# Tuning a nanobody against a hemerythrin-like protein

The target, a hemerythrin-like domain-containing protein from Bacteroidota (possibly just one domain of it): MNRTPIRRHPSLVALSKDHHFGLLLCWKIRTGFNRGISPGRMQNYVQYYFSEHLFDHFAWEERMVFTLLDEQDPLIKKALSQHRKLRKLYNQLESKPEKCEVSLGLIEELLENHIRFEERELFNHIQEVCSEAALDKLGNEINNEHISFKDEWNDVFWDKKK

The starting nanobody: EVQLVESGGGLVQAGGSLRLSCAASGSISNMEFGRWYRQAPGKQRELVASIFEGVNPRYVDSVKGRFTISRDNAENTLYLQMNSLKPEDTAVYYCWDYDDDPDFTVYWGQGTQVTVSS

Predicted starting complex, target first:
């Protein structure tokens, strides 16, 4: 089997594809703000996305990816901190409707920067320092258990149709 | 209560440089993220630059290569180095930050005037 010299190791490709949907969520939130879409419509979609996909994605990373490195690794500590902040921010989105716009704006920015950090720093580092055997084991576990996001949301407020 | 205080604005000729500073008056639990905005007369406030620890800073296209956002971890201070200034950079510049204790709260500075003469 020939290995292609690609930027993302095959074992991490499924998680990188998940990140694409996260960046798309961030774009949808920005687009909703730019179009003056009511915050409640955006909140409903963000809650759908987090509950149906993002929390599972975080759980996968925490159990299966972040454990490839020492828990004292600065990159792992940073990734875990970002996950905690996004979970706390989601709780604020749900519990404090008077802060809905603040919460949505911070979700958009923090999630996008978190994804960029994971792709550009953490995942690149993991590919460089972990053994091929460890990465192959990870790939097998992701292939057995990971479920790709299927977006079935009907209120497509980001669509250019008016 | 946290206050953000900008400094370093002023009058400068085109092609000159200014360095803006933003200091927090209290303890902010998160210094990994910061932004600079600007508002020119008669225009809406626009994002100029943002910094997030661990990723490359982002800039609006009109300032790329001329402006640099940075942060001093020890001094809890956000900076914007502005080089090769143009008259269209004339605006009030605002720093932006947030805190997450107890709740996520966004803070704005009072603003500092930057005026670039042709």
């Amino acid at each position: 089997m020939n290995r292609t010299p690609i930027r993302r190791h095959p074992s991490l490709v499924a998680l990188s594809k998940d990140h694409h949907f996260g960046l798309l969520l961030c774009w949808k939130i920005r687009t909703g703000f730019n179009r003056g879409i009511s915050p409640g419509r955006m909140q409903n979609y963000v809650q759908y996305y987090f509950s149906e996909h993002l929390f599972d994605h975080f759980a996968w990373e925490e159990r299966m990816v972040f454990t490839l490195l020492d828990e004292q690794d600065p990159l792992i500590k940073k990734a875990l901190s970002q996950h905690r902040k996004l979970r706390k921010l989601y709780n604020q989105l749900e519990s404090k409707p008077e802060k809905c716009e603040v919460s949505l704006g911070l979700i958009e920015e923090l999630l996008e920067n978190h994804i960029r950090f994971e792709e550009r720093e953490l995942f690149n580092h993991i590919q460089e320092v972990c053994s091929e055997a460890a990465l192959d084991k990870l790939g097998n576990e992701i292939n057995n258990e990971h479920i790709s996001f299927k977006d079935e949301w009907n209120d497509v407020f980001w669509d250019k149709k008016k | 209560e946290v206050q953000l205080v900008e400094s370093g604005g002023g009058l400068v000729q085109a092609g000159g440089s200014l360095r803006l500073s933003c200091a927090a008056s209290g303890s902010i639990s998160n210094m990994e993220f910061g932004r600079w905005y600007r508002q020119a007369p008669g225009k809406q406030r626009e994002l100029v630059a943002s910094i997030f620890e661990g990723v490359n800073p982002r800039y609006v296209d009109s300032v790329k290569g001329r402006f640099t956002i940075s942060r001093d971890n020890a001094e809890n201070t956000l900076y914007l180095q502005m080089n090769s200034l143009k008259p269209e950079d004339t605006a009030v510049y605002y720093c932006w930050d947030y805190d997450d204790d107890p709740d996520f709260t966004v803070y704005w500075g009072q603003g500092t005037q930057v005026t670039v003469s042709s």

The site was mostly helical. On the target, Leu89, Leu106 and Leu110 formed a hydrophobic patch, bordered by Lys85, Lys88 and Gln92 on one side and Glu109, Glu112 and Asn113 on the other. Lys96 and Lys99 lay in a nearby loop.

All structures and binding changes here were computed by a model, and none was observed experimentally. Numbering is sequential along each chain and follows no antibody scheme. Changed residues always belong to the nanobody, and their contact partners to the target. Each round began from the best design so far and was compared with it.

## CDR1 and CDR2 along the helices

Round 1 paired E32L with F52L. In CDR1, Glu32 had formed a salt bridge with Lys85, while Phe52 in CDR2 had rested on Leu110 and Asn113. Predicted binding was greatly reduced, and both changes were dropped. The model could not place the variant reliably, leaving the cause unresolved.

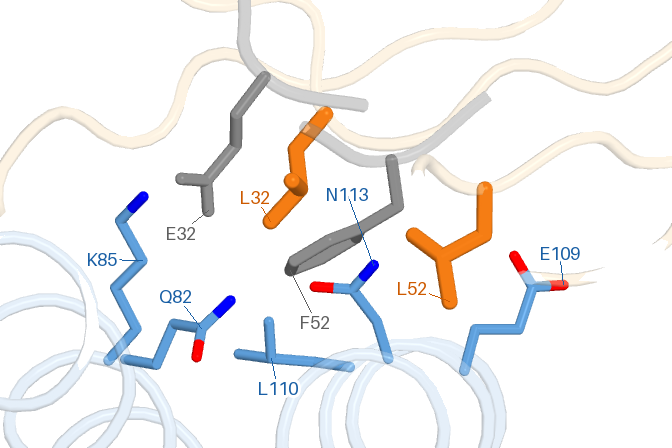
F52L and E32L near the target's Lys85, Leu110 and Asn113, with old side chains gray, new ones orange and target residues blue. These views use one predicted model apiece and draw its polar contacts as dashes; the text counts only contacts that most of the models share.

Round 2 tried R35L in CDR1, where arginine had lain against Glu109 and paired with its charge. The variant was far inferior by the score and was discarded. No dependable complex emerged, probably because leucine offered the carboxylate neither a positive charge nor a hydrogen bond.

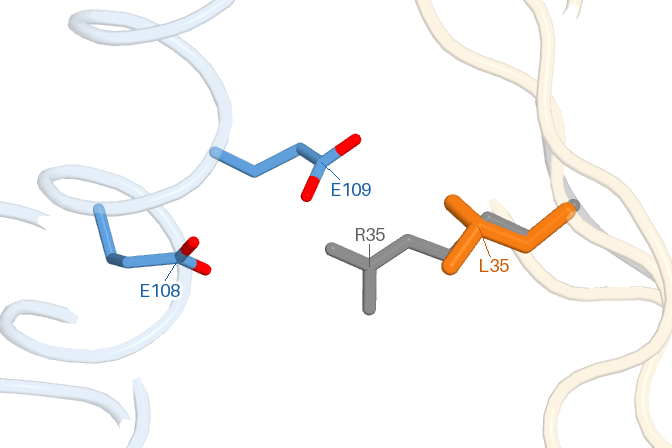
R35L laid onto the earlier design's pose, beside the target's Glu108 and Glu109.

## CDR3 and the neighboring loops

Round 3 made F104G in CDR3. Phe104 had packed against Lys85, Lys88, Leu89, Gln92 and Leu106, with backbone hydrogen bonds to Gln92 and Lys99. Predicted binding improved, making this the best design so far.

Gly104 kept only the backbone bond to Lys99. However, the nanobody's Tyr98 now packed on Leu89 and hydrogen-bonded to Gln92, and its Asn56 bonded to Asn113, although its Arg58 lost a salt bridge with Glu109. Removing the ring seemingly made room for Tyr98, which could provide both a nonpolar face and a hydroxyl.

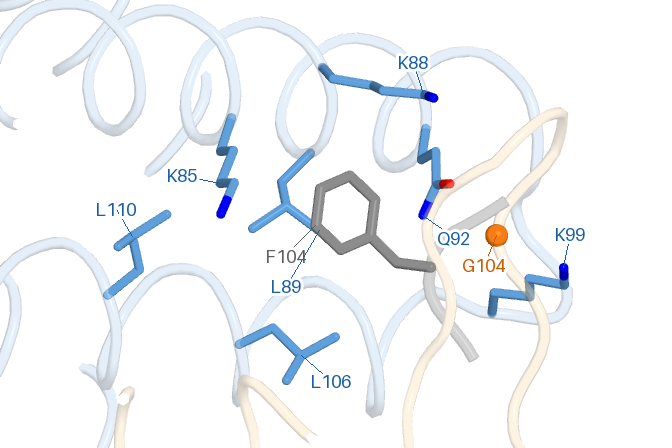
F104G among the target's Lys88, Leu89, Gln92, Lys99 and Leu106.

Round 4 tested F33S in CDR1, where the ring now sat on Leu106 and Leu110. The change was predicted to weaken binding severely and was not kept. The docking became uncertain, perhaps because serine alone left those leucines poorly covered in this arrangement of the loops.

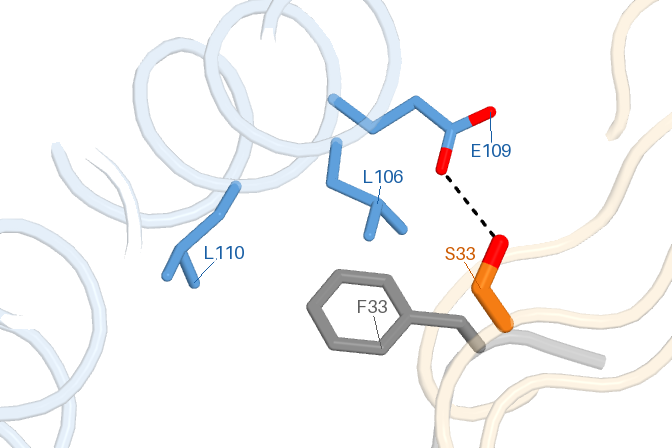
F33S beside the target's Leu106, Glu109 and Leu110.

In round 5, D101N removed a charge from a CDR3 residue that only grazed Lys88. Predicted binding was essentially unchanged, so aspartate stayed. Asparagine made the same faint contact, suggesting that the charge had contributed little.

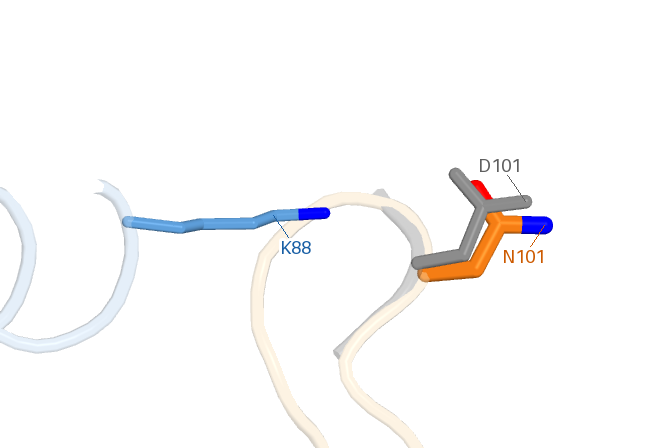
D101N near the target's Lys88.

Round 6 made I51T in CDR2, at a residue that just brushed Glu109. The score stayed about level, and isoleucine was retained. Threonine was equally peripheral and apparently found no use for its hydroxyl at the interface.

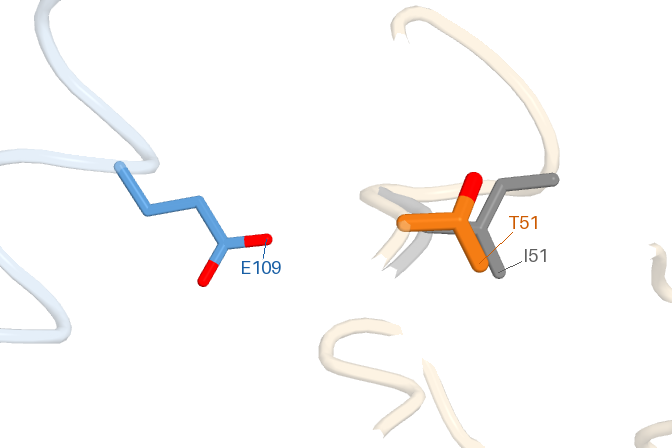
I51T near the target's Glu109.

Round 7 tried F52T, replacing the ring that lay on Leu110 and Asn113. Predicted binding fell sharply, and the change was rejected. The model gave no trustworthy placement; threonine was plausibly too short and polar to cover Leu110.

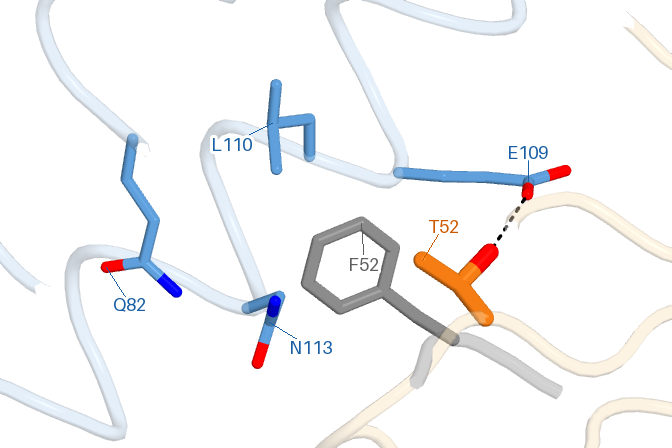
F52T beside the target's Glu109, Leu110 and Asn113.

Round 8 combined E32F, D101P and G104A. Glu32 had packed and paired with Lys85, Asp101 had skimmed Lys88, and the Gly104 backbone had bonded to Lys99. The combination was far inferior by the score and was set aside. Its position on the target was uncertain. The lost charge pair or a stiffer CDR3 could have been responsible, but the effects could not be separated.

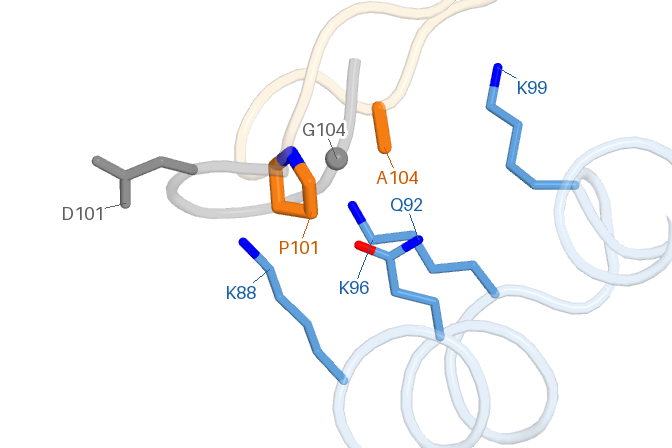
G104A and D101P near the target's Lys88, Gln92, Lys96 and Lys99.

## Around the target's Leu110

Round 9 brought F33S and F52L together. Phe33 had covered Leu106 and Leu110, and Phe52 had covered Leu110 and Asn113. The pair was predicted to strengthen binding greatly and became the best design so far.

Ser33 had no stable contact, while Leu52 packed on Glu109 and Leu110 and bonded to Asn113 through its backbone. Elsewhere on the nanobody, Ser50 gained a hydrogen bond to Glu109, Met31 settled on Lys85, and Glu32 let go of that lysine. Glu53 exchanged a salt bridge with Lys78 for a hydrogen bond to Gln82.

F33S had done badly alone, as had F52L alongside E32L, so context mattered. Both rings had crowded around Leu110, and shrinking them together may have let the loops reseat in a way that shrinking one could not.

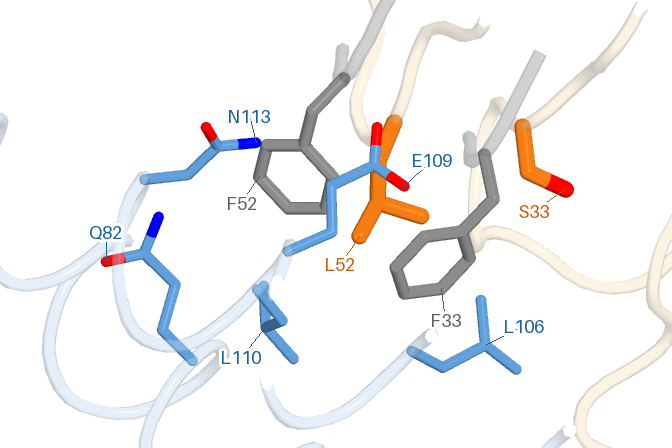
F52L and F33S beside the target's Leu106, Glu109, Leu110 and Asn113.

Round 10 introduced E32L and G34S in CDR1 and P57T in CDR2. None of the old residues was in steady touch with the target at this point. Predicted binding improved, and all three changes were carried forward.

Leu32 packed on Leu110, while Ser34 and Thr57 made no lasting contact. The nanobody's Ser33 gained a hydrogen bond to Glu109, and its Leu52 traded the backbone bond to Asn113 for packing. Its Met31 left Lys85, and its Glu53 left Leu110. Unlike in round 1, E32L had no salt bridge to sacrifice. Its hydrophobic contact was a plausible contributor, although no change was tested alone.

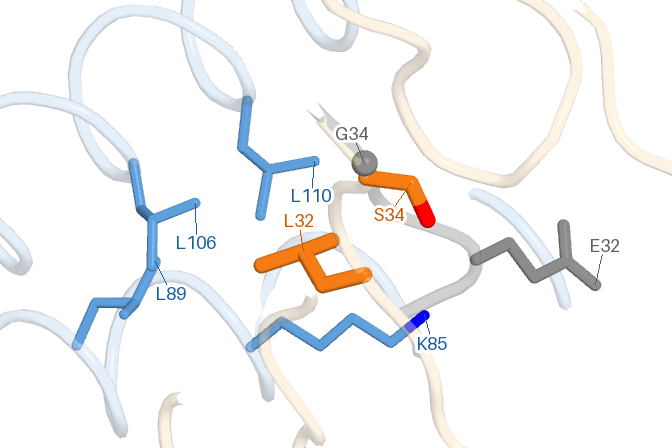
E32L and G34S near the target's Lys85, Leu89, Leu106 and Leu110.

## The lysine-rich edge

Round 11 tested P102D in CDR3, where proline had only fleeting contact with Lys88. Predicted binding hardly moved, and proline stayed. Aspartate was just as loosely engaged, so a nearby lysine was apparently not enough to yield a salt bridge.

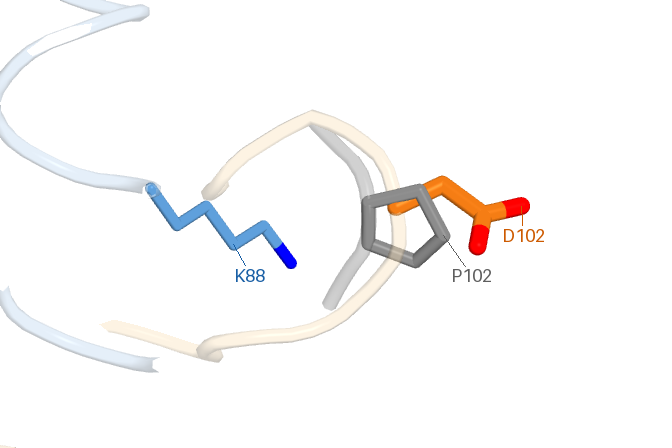
P102D near the target's Lys88.

Round 12 made D99E, lengthening a CDR3 side chain with no regular partner on the target. The variant was comparable by the score and was not adopted. Glu99 also stayed clear of the target. The nanobody's Asp100 picked up a salt bridge with Arg84, without evident benefit.

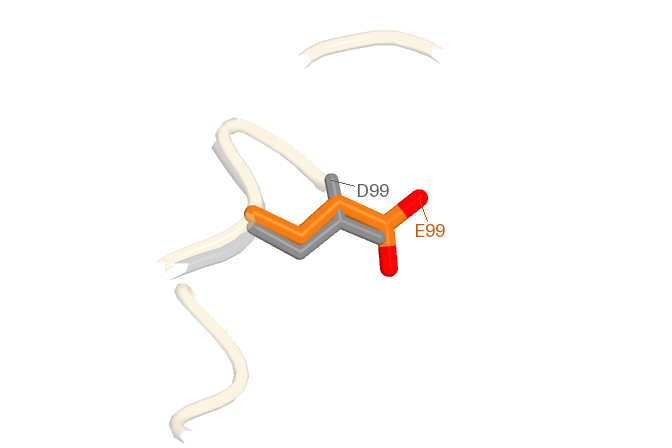
D99E, with no target residue close enough to be drawn.

Round 13 shortened a CDR2 side chain with E53D. Glu53 had hydrogen-bonded to Gln82 and formed a salt bridge with Lys85. Predicted binding was reduced, so glutamate remained. Asp53 lost both interactions and merely brushed Lys85. The charge was the same, which pointed to the missing methylene's reach as the cause.

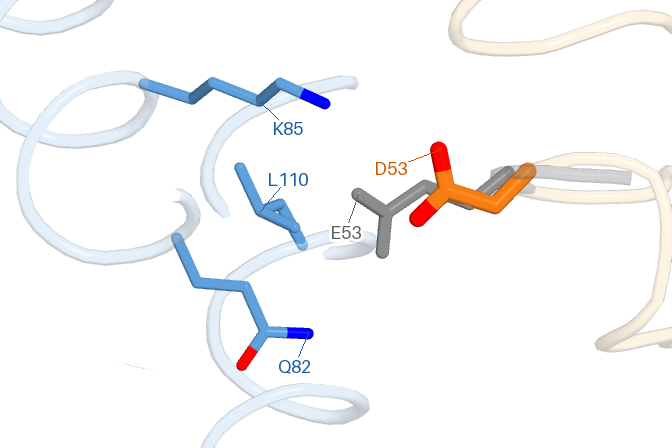
E53D beside the target's Gln82, Lys85 and Leu110.

## Across both flanks of the site

Round 14 combined R35K, S50G and G104L. Arg35 had made a salt bridge and Ser50 a hydrogen bond with Glu109, while the Gly104 backbone had held Lys99. The set was predicted to weaken binding substantially and was dropped.

Lys35 preserved the salt bridge, but Gly50 lost contact. Leu104 kept the backbone bond and added packing on Gln92 and Lys99. Thinner hydrogen bonding around Glu109 or renewed bulk in CDR3 might have outweighed that packing, though neither was isolated.

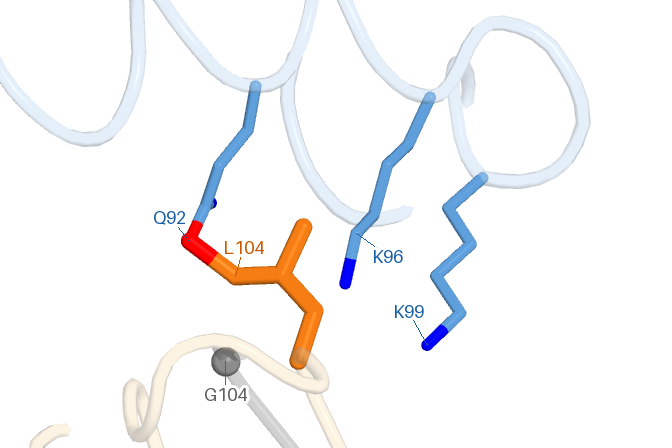
G104L beside the target's Gln92, Lys96 and Lys99.

Round 15 added S29D in CDR1 together with P102D. Ser29 had no consistent contact, and Pro102 lightly touched Lys88. Predicted binding was about the same, and neither change was kept. Asp29 found no partner. Asp102 made a backbone hydrogen bond to Lys88, but the nanobody's Asn56 lost its bond to Asn113, possibly cancelling any gain.

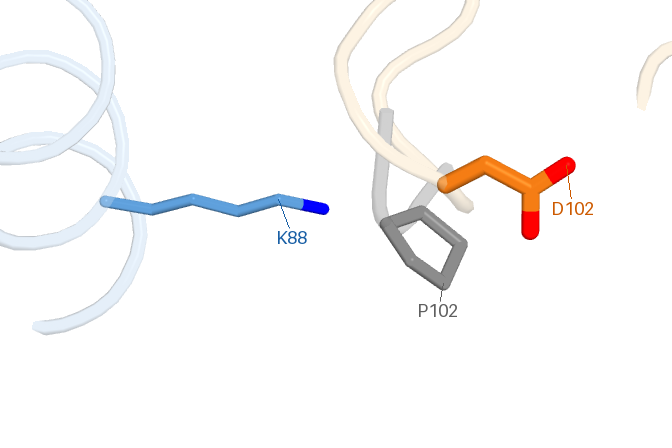
P102D beside the target's Lys88.

Round 16 tried R35Y, L52N and D100W. Arg35 had paired with Glu109, Leu52 had packed on Glu109, Leu110 and Asn113, and Asp100 in CDR3 had held Lys88 by a salt bridge and a backbone bond. Predicted binding dropped steeply, and the variant was discarded. No reliable binding mode was found. Removing charge partners on both flanks while making the nanobody's position 52 polar was probably too much, but the individual costs were unknown.

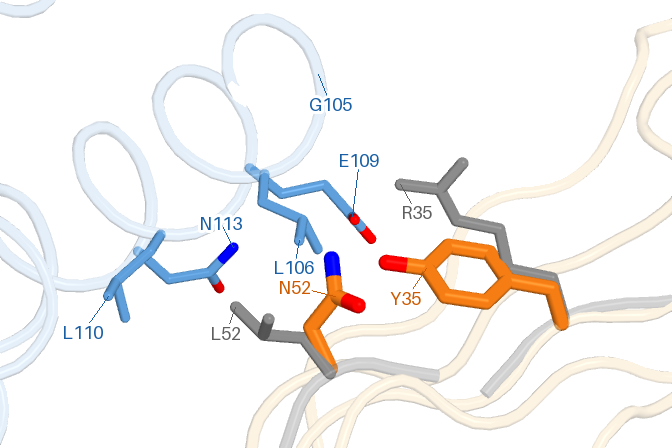
L52N and R35Y laid onto the earlier design's pose, near the target's Glu109, Leu110 and Asn113.

Round 17 paired S33G with Y98S. Ser33 had hydrogen-bonded to Glu109; Tyr98 had covered Leu89, Val102 and Leu106 and bonded to Gln92. The pair was far inferior by the score and was rejected.

Gly33 lost contact, and Ser98 scarcely reached Leu106. The nanobody's Leu32 picked up Leu89 and its Trp96 picked up Leu106, apparently without compensating. Losing the ring seemed the larger cost, though the missing Ser33 hydroxyl could also have mattered.

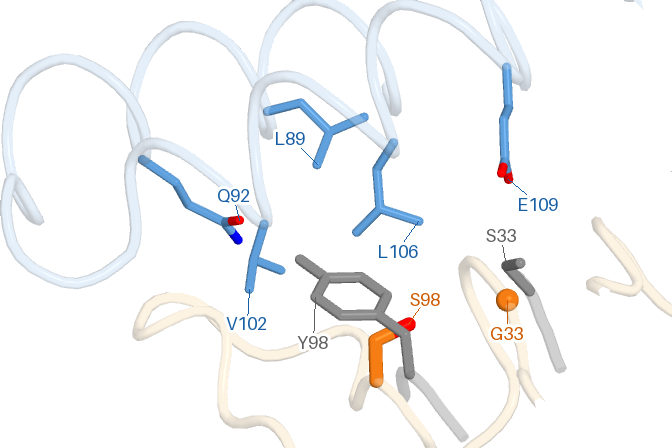
Y98S and S33G near the target's Leu89, Gln92, Val102, Leu106 and Glu109.

Round 18 made L52T and R58L, both in CDR2. Leu52 had lain against Glu109, Leu110 and Asn113. Arg58 had packed on Glu109 and formed salt bridges with Glu108 and Glu112, despite sitting near the target's positively charged Arg30. Predicted binding was much reduced, and neither change was retained.

Thr52 packed and hydrogen-bonded with Glu109 but lost Leu110 and Asn113, while Leu58 rested only on Arg30. The nanobody's Glu53 gained packing on Leu110, and its Trp96 on Val102. These gains and the relief of charge repulsion likely counted for less than the lost salt bridges and leucine packing.

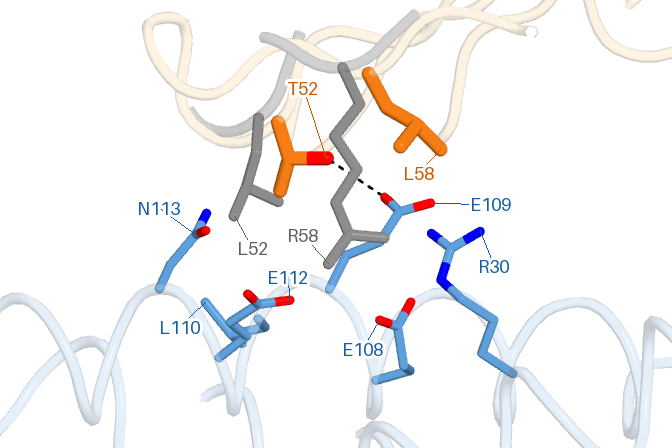
R58L and L52T near the target's Arg30, Glu108, Glu109, Leu110 and Glu112.

## The assembled interface

The best design overall came from round 10 and carried E32L, F33S, G34S, F52L, P57T and F104G. Its predicted binding was far better than that of the starting nanobody, and the interface was modelled with confidence.

Its sequence: EVQLVESGGGLVQAGGSLRLSCAASGSISNMLSSRWYRQAPGKQRELVASILEGVNTRYVDSVKGRFTISRDNAENTLYLQMNSLKPEDTAVYYCWDYDDDPDGTVYWGQGTQVTVSS

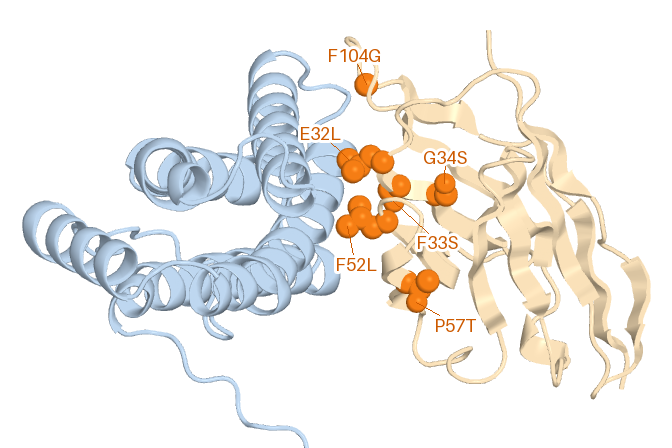
The whole final complex, with the target pale blue, the nanobody pale orange and side chains that differ from the start shown as orange spheres.

## What the target wants

The predictions favored a well-fitted hydrophobic center. The nanobody's Leu32 and Leu52 covered the target's Leu110, with Leu52 paying off alongside a small Ser33. Its Tyr98 covered Leu89, Val102 and Leu106 while bonding to Gln92, and glycine at nanobody position 104 appeared to leave room for it.

The flanks called for complementary charges with enough reach. On the acidic side, the nanobody's Arg35, Ser33 and Ser50 surrounded Glu109, and its Arg58 reached Glu108 and Glu112. On the basic side, its Glu53 engaged Gln82 and Lys85, Asp100 paired with Lys88, and Asp103 paired with Lys96.

The predictions argued against shortening the nanobody's Glu53, replacing its Arg35 with an uncharged residue, or putting a small polar residue at position 52. From combined changes only, they also cautioned against removing its Tyr98 or Arg58, or enlarging Gly104. The substitutions tried at nanobody positions 29, 51, 99, 101 and 102 made little difference, except in the variant containing D101P. Above all, they favored judging positions 32, 33 and 52 together, because the same change fared very differently depending on its neighbors.